# Recognition of a putative pterin-4-alpha-carbinolamine dehydratase by a nanobody

The nanobody covered a largely helical surface of its target, a putative pterin-4-alpha-carbinolamine dehydratase from bacteria. This patch joined the amino terminus, a glutamate-rich helix and part of a helix near the carboxyl end.

Target sequence: MLDELRCEACSAGAIGLTSEEQQQLLSELDGWALIHRDGIAQLEKRYRFKNFKQAWAFSNQIAELAEQEFHHPAILLEWGNVTVTWWSHSIKGLHKNDFICAAKCDALT

Starting nanobody: QVKLQQSGGGLVQPGGSLRLSCAASESSIIILSAGWYRQAPGNQRELVATINRYGRTKYADSVKGRFTISRDNAKNTVYLQMNNLEPGDTAVYYCNLLVVDSRETLPFYWGQGTQVTVSS

Predicted starting complex, target first:
């Protein structure tokens, strides 16, 4: 359901999510972690693959998704692993778009 | 605009049971997830239980085995069954719903609060 929604524009004035709202949205996802990096709440998951070629192909699918939604994550590509981190730079925290895009990442696998 | 109506609280003796309800006023929404929260005087609001759209639940350690969250999607209603109540469960209980509305926005709505008092 969450993966079927469209990301919306997120300006610097957009309202971020409370911790309670983050937990409720997180409950709709599987395997994603709610982390804080430099005081900024972020949504992160590590995907594992047999080799670099498979990880690379997945990272390209994530990049294509980001372009389609006009919302961009951090993507760490390693041999056999892709770590995807979503947050909204304009509000320095989590927006509902981050959870929508996380669900769309899961739908790619 | 969606409005939430809570009901079912009150005064109960230790060991007793109560069932809280939280009903959304609008039929055109889909409840994605729901949570029950509680707040005792002088304390921060704490999470009690959540349920997602697939029926997966999570509970605070303090209520596991005693409380059950459930949902009736046809009635857009969420419930909290509270059994074997203890004085430490005394608080105002709030429901919170994450919904998909007709505009496909993801708003959160809070209920008005329901007092639960456990006292001998």

All structures and outcomes described here were computed, and no binding was measured. Residues are numbered sequentially along each chain, without antibody-specific numbering. Each substitution was made in the binder and compared with the reference, the best design up to that point.

## 1. Serine 28 to aspartate

The binder's Ser28, in CDR1, made no persistent contact with the target. The predicted result of substituting aspartate was essentially unaffected binding. The new side chain also found no partner, and the reference stood.

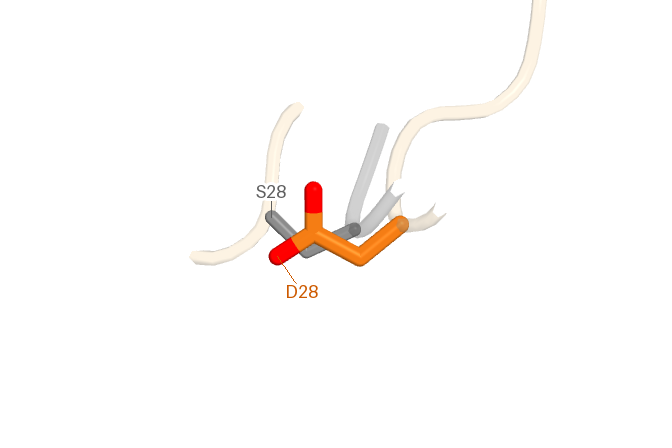
Serine 28 to aspartate, with no target residue near enough to draw; close-ups show the old side chain in gray, the new in orange and target residues in blue. These views use one predicted model apiece and draw its polar contacts as dashes; only those that persist from model to model count as bonds in the text.

## 2. Arginine 53 to serine

In CDR2, Arg53 lay against the target's Met1 and hydrogen-bonded through its backbone to the target's Glu28. In the model, serine appeared to leave the nanobody better at binding. It gave up Met1 but kept the backbone bond and added a side-chain hydrogen bond to Glu28, suggesting that a short hydroxyl suited this carboxylate. The variant became the reference.

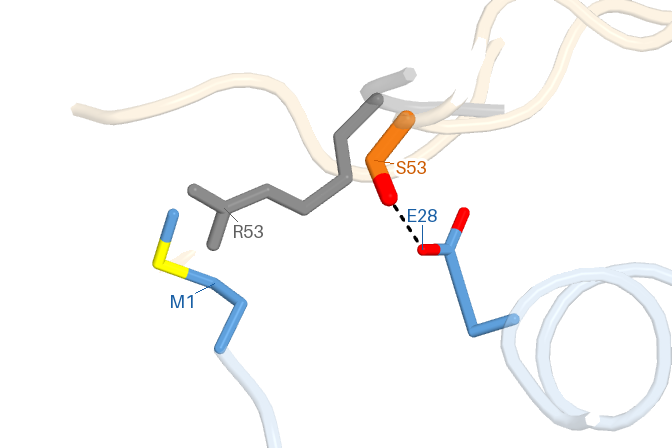
Arginine 53 to serine, with the target's Met1 and Glu28.

## 3. Leucine 32 to phenylalanine

Leu32 of CDR1 rested on the target's Met1, Leu2 and Glu28. Predicted binding after the change to phenylalanine was about the same. The ring met the same residues, apparently an equivalent nonpolar filling, and leucine was retained.

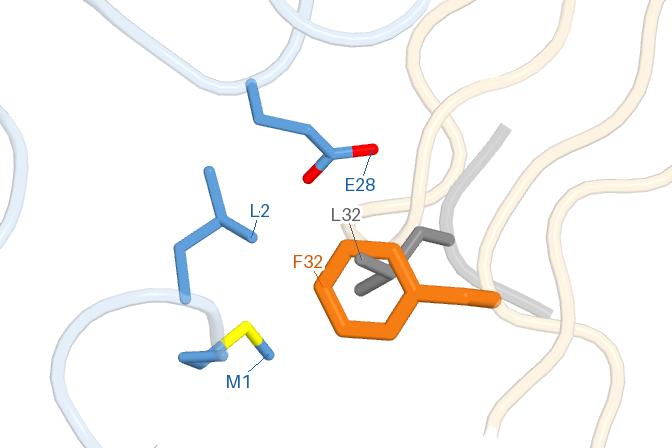
Leucine 32 to phenylalanine, with the target's Met1, Leu2 and Glu28.

## 4. Serine 53 to lysine

The binder's Ser53 held the target's Glu28 through both backbone and side chain. For lysine, the computed verdict was poorer binding. It lay against the target's Met1 without bonding to Glu28, and the binder's Asn52 no longer packed against the target's Ser27. As with arginine, a long cation seemed a poorer fit than serine, despite the nearby acid. Serine stayed.

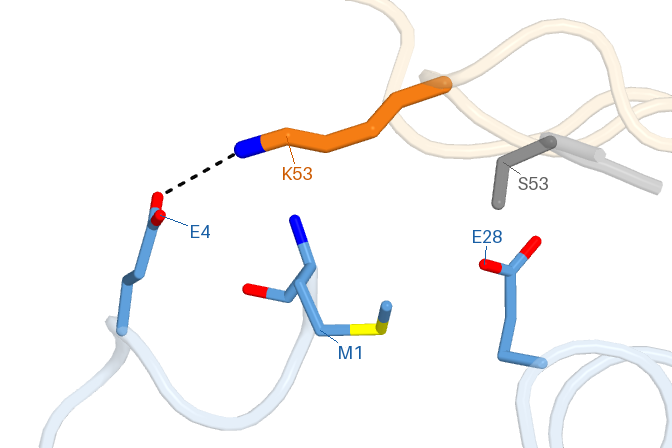
Serine 53 to lysine, with the target's Met1, Glu4 and Glu28.

## 5. Serine 33 to threonine

Ser33 of CDR1 hydrogen-bonded to the target's Gln24. Threonine appeared to make the modelled binder neither better nor worse. It bonded to the backbone of Gln24 and leaned on that residue and the target's Glu28, so either small hydroxyl residue seemed adequate. The reference was unchanged.

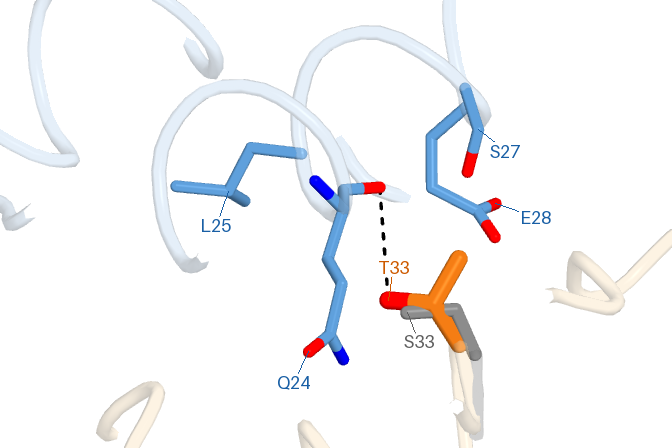
Serine 33 to threonine, with the target's Gln24, Leu25, Ser27 and Glu28.

## 6. Glutamate 104 to arginine

Glu104 of CDR3 lay against the target's Leu5. Binding after the substitution was predicted to be stronger. Arginine preserved that contact and added a hydrogen bond to the backbone of the target's Glu4. Replacing an acid with a positively charged donor probably suited this acidic neighbourhood. This variant became the reference.

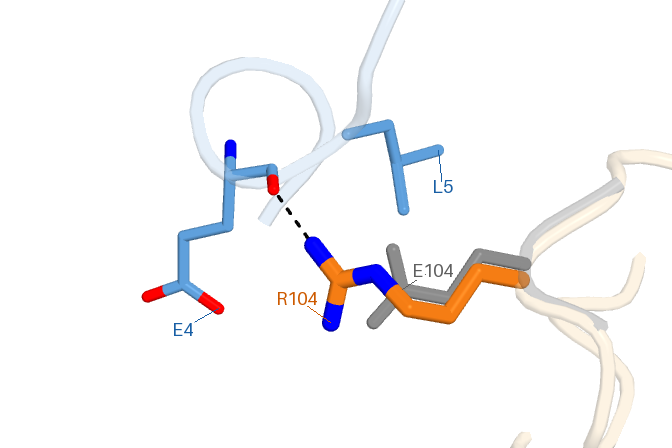
Glutamate 104 to arginine, with the target's Glu4 and Leu5.

## 7. Leucine 32 to tyrosine

In this reference, the binder's Leu32 touched the target's Met1 and Glu28. The prediction for tyrosine was poorer binding. It kept both contacts, reached the target's Leu2 and hydrogen-bonded to its backbone. Elsewhere, the binder's Tyr54 and Phe108 gained the target's Met1 and Leu17, respectively, but CDR3 lost packing between Arg104 and the target's Leu5, and between Leu106 and the target's Leu2 and Lys96. Since phenylalanine had been tolerated, accommodating the hydroxyl may have unsettled the interface. Leucine remained.

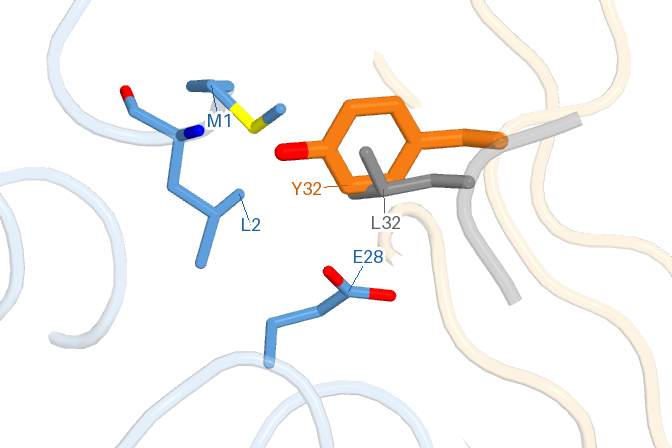
Leucine 32 to tyrosine, with the target's Met1, Leu2 and Glu28.

## 8. Leucine 32 to arginine

The same binder leucine, adjoining the target's Met1 and Glu28, was replaced by arginine. In the model, this left the nanobody far worse at binding. Only the Met1 contact survived, and no salt bridge to Glu28 formed. A charge was probably costly in this partly nonpolar site, and the variant was discarded.

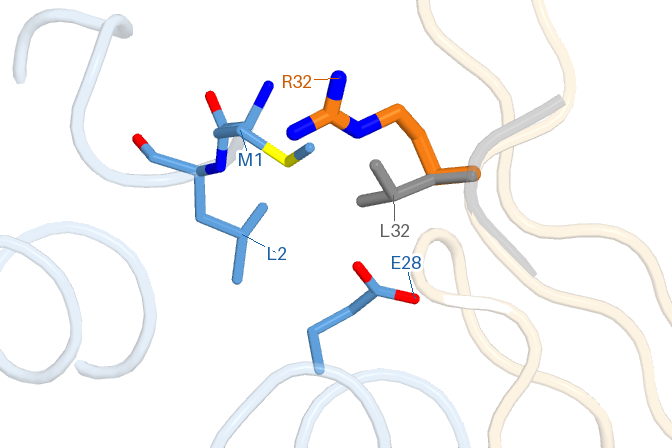
Leucine 32 to arginine, with the target's Met1, Leu2 and Glu28.

## 9. Leucine 97 to arginine

Leu97 of CDR3 only grazed the target's Gln24. Computed binding with arginine was weaker. Its contact with Gln24 was just as marginal, so the interface offered no explanation. Leucine was kept.

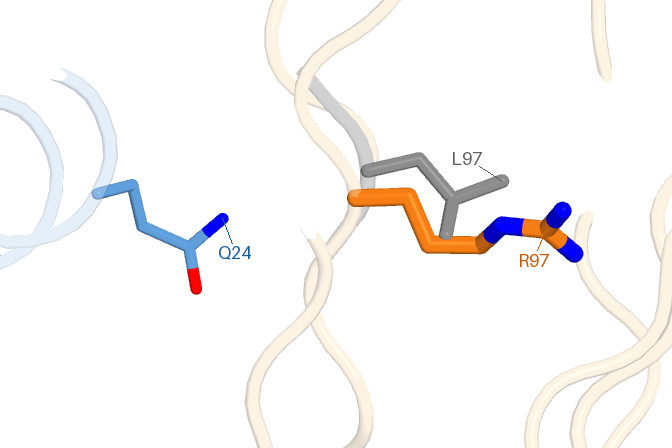
Leucine 97 to arginine, with the target's Gln24.

## 10. Threonine 105 to arginine

Thr105 of CDR3 had no regular partner on the target. The predicted outcome for arginine was essentially unaffected binding. It likewise engaged nothing, suggesting that positive charge alone offered little here. The reference stood.

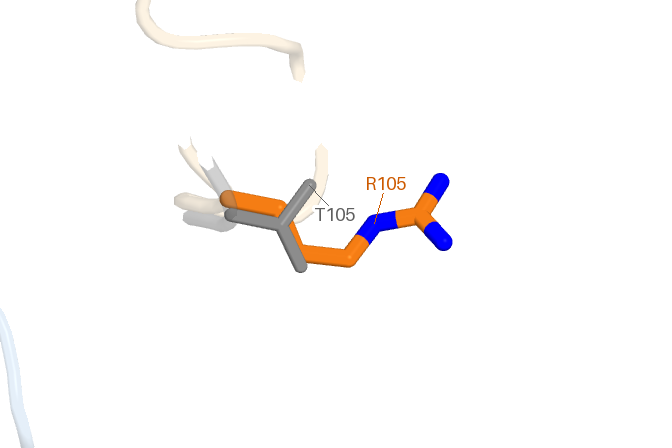
Threonine 105 to arginine, with no target residue near enough to draw.

## 11. Asparagine 52 to aspartate

Asn52 of CDR2 sat against the target's Ser27 and hydrogen-bonded to its backbone. Aspartate appeared to leave the modelled nanobody much worse at binding. The Ser27 contacts vanished, as did a hydrogen bond between the binder's Tyr37 and the target's Gln24. The substitution removed an amide donor and placed a negative charge near the target's Glu28, both likely penalties. Asparagine was retained.

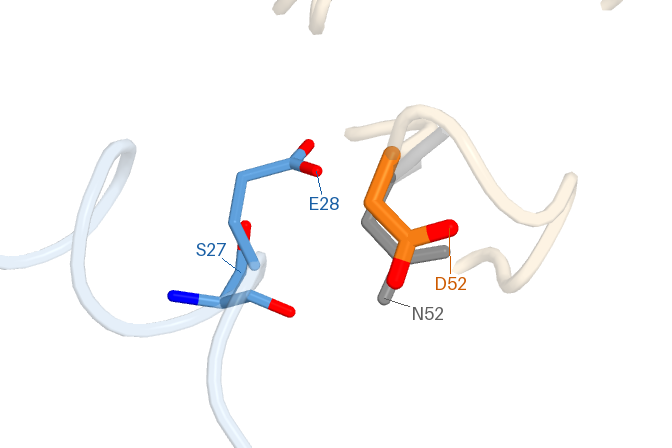
Asparagine 52 to aspartate, with the target's Ser27 and Glu28.

## 12. Arginine 56 to lysine

Arg56 of CDR2 brushed the target's Asp30. Expected binding after the change to lysine was about the same. Lysine made no lasting contact, implying that the original one mattered little. The substitution was not adopted.

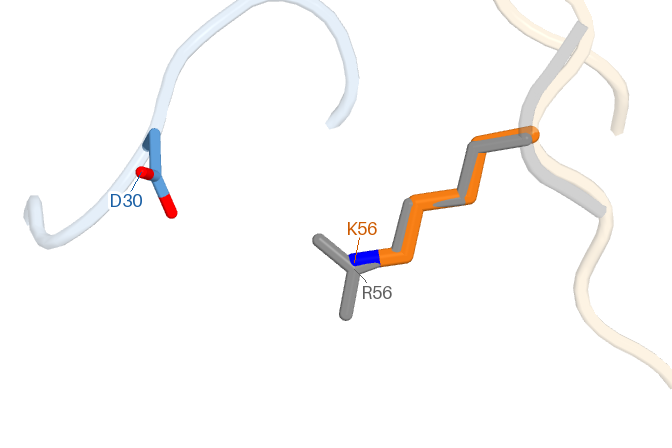
Arginine 56 to lysine, with the target's Asp30.

## 13. Proline 107 to aspartate

Pro107 of CDR3 did not consistently touch the target. The computed result for aspartate was improved binding. It made only glancing contact with the target's Lys96, while the binder's Arg104 gained a salt bridge to the target's Glu4. Attraction to the lysine, a reseated loop or both may have contributed. The variant became the reference.

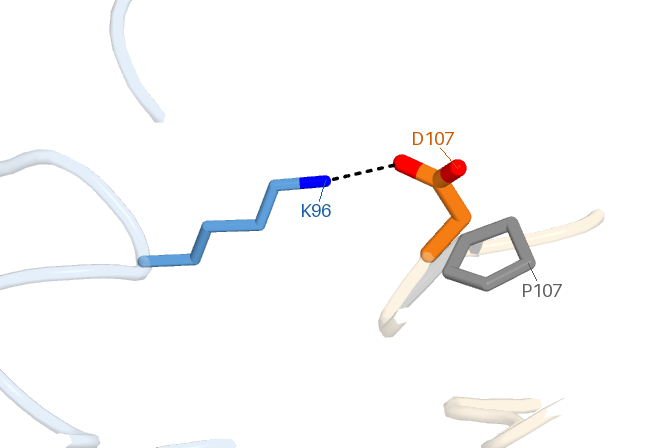
Proline 107 to aspartate, with the target's Lys96.

## 14. Arginine 104 to asparagine

The binder's Arg104 now engaged the target's Glu4 by salt bridge and backbone hydrogen bond, while resting on the target's Leu5. In the model, asparagine made the nanobody a poorer binder. Like the original glutamate, it touched only Leu5, and the binder's Ser33 also lost its bond to the target's Gln24 backbone. Engaging Glu4 apparently called for arginine's reach and charge, and arginine stayed.

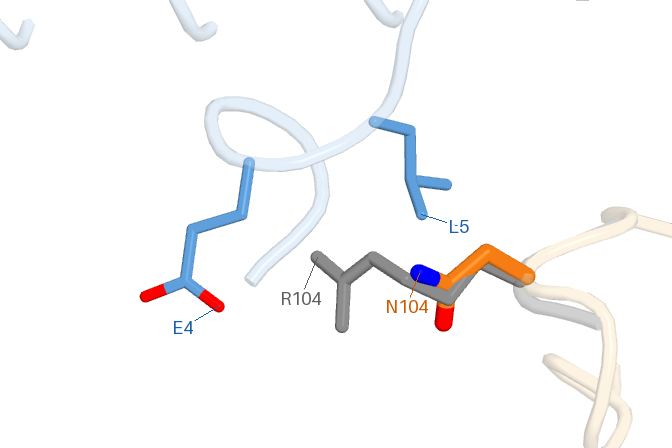
Arginine 104 to asparagine, with the target's Glu4 and Leu5.

## 15. Leucine 32 to tyrosine

Tyrosine was tried in the updated reference, where the binder's Leu32 contacted the target's Leu2 and Glu28. Predicted binding afterwards was weaker. Tyrosine lay against the target's Met1 and Leu2 and bonded to the Met1 backbone, but left Glu28. The binder's Ser53 gained contact with Met1, while its Ser33 lost the bond to the target's Gln24 backbone. Again the new hydrogen bond seemed not to repay the rearrangement, and leucine was kept.

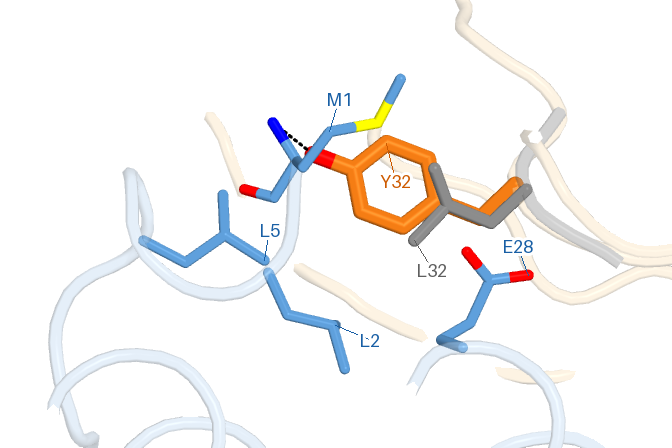
Leucine 32 to tyrosine, with the target's Met1, Leu2, Leu5 and Glu28.

## 16. Aspartate 107 to isoleucine

The binder's Asp107 lightly touched the target's Lys96. For isoleucine, the model's verdict was poorer binding. It found no steady partner. The binder's Trp110 gained the target's Glu20, but its Leu32 and Ser33 lost contact with the target's Glu28 and Gln24 backbone, respectively. Both nonpolar residues had fared worse than aspartate, suggesting that its charge or polarity mattered beyond the removal of proline. Aspartate remained.

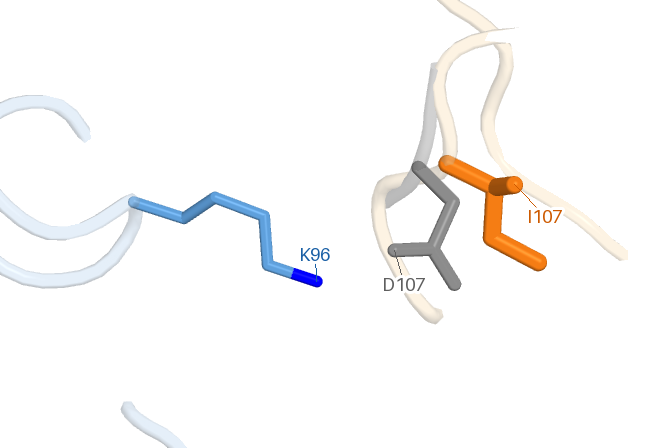
Aspartate 107 to isoleucine, with the target's Lys96.

## 17. Serine 28 to aspartate

The binder's Ser28 still lacked a stable target contact. In the model, aspartate appeared to leave binding no better or worse. It too stayed unengaged, although the backbone of the binder's Ser33 gained a hydrogen bond to the target's Glu28. The reference was retained.

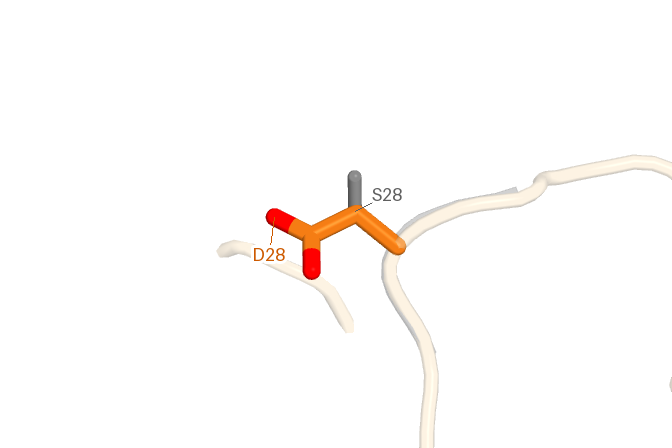
Serine 28 to aspartate, with no target residue near enough to draw.

## The resulting design

The best design was variant 13, combining arginine 53 to serine, glutamate 104 to arginine and proline 107 to aspartate. It was predicted to bind far better than the starting nanobody, with a confidently modelled interface.

Final nanobody: QVKLQQSGGGLVQPGGSLRLSCAASESSIIILSAGWYRQAPGNQRELVATINSYGRTKYADSVKGRFTISRDNAKNTVYLQMNNLEPGDTAVYYCNLLVVDSRRTLDFYWGQGTQVTVSS

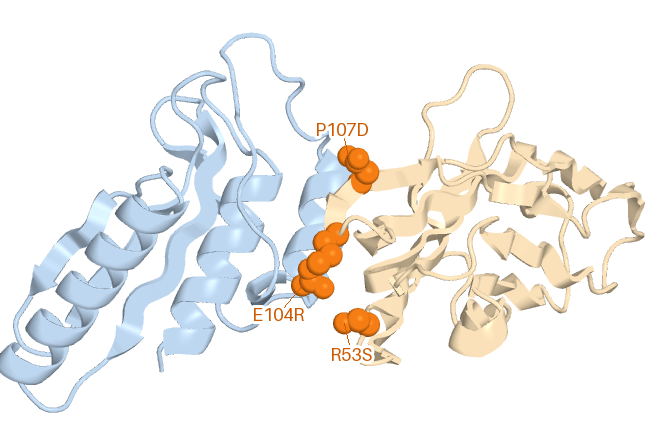
The whole final complex, with the target pale blue, the binder pale orange and side chains differing from the start as orange spheres.

## What the predictions favored

Along the target's glutamate-rich helix, the predictions favored compact, neutral hydrogen-bonding groups on the binder: asparagine at 52 for the target's Ser27, serine at 53 for its Glu28, and serine or threonine at 33 for its Gln24. The binder's Tyr37 and Asn96 also bonded to Gln24, though neither was varied.

Binder position 32 was best served by nonpolar leucine or phenylalanine. The binder's Leu98, Val100, Leu106 and Phe108, also unvaried, together covered the target's Leu2, Leu5, Leu25 and Ile100. Charge helped at particular sites: arginine at binder position 104 beside the target's Glu4, and aspartate at 107 near its Lys96.

The predictions argued against aspartate at binder position 52, long cations at 53, tyrosine or arginine at 32, arginine at 97, glutamate or asparagine at 104, and proline or isoleucine at 107. The substitutions tried at 28, 56 and 105 made little difference.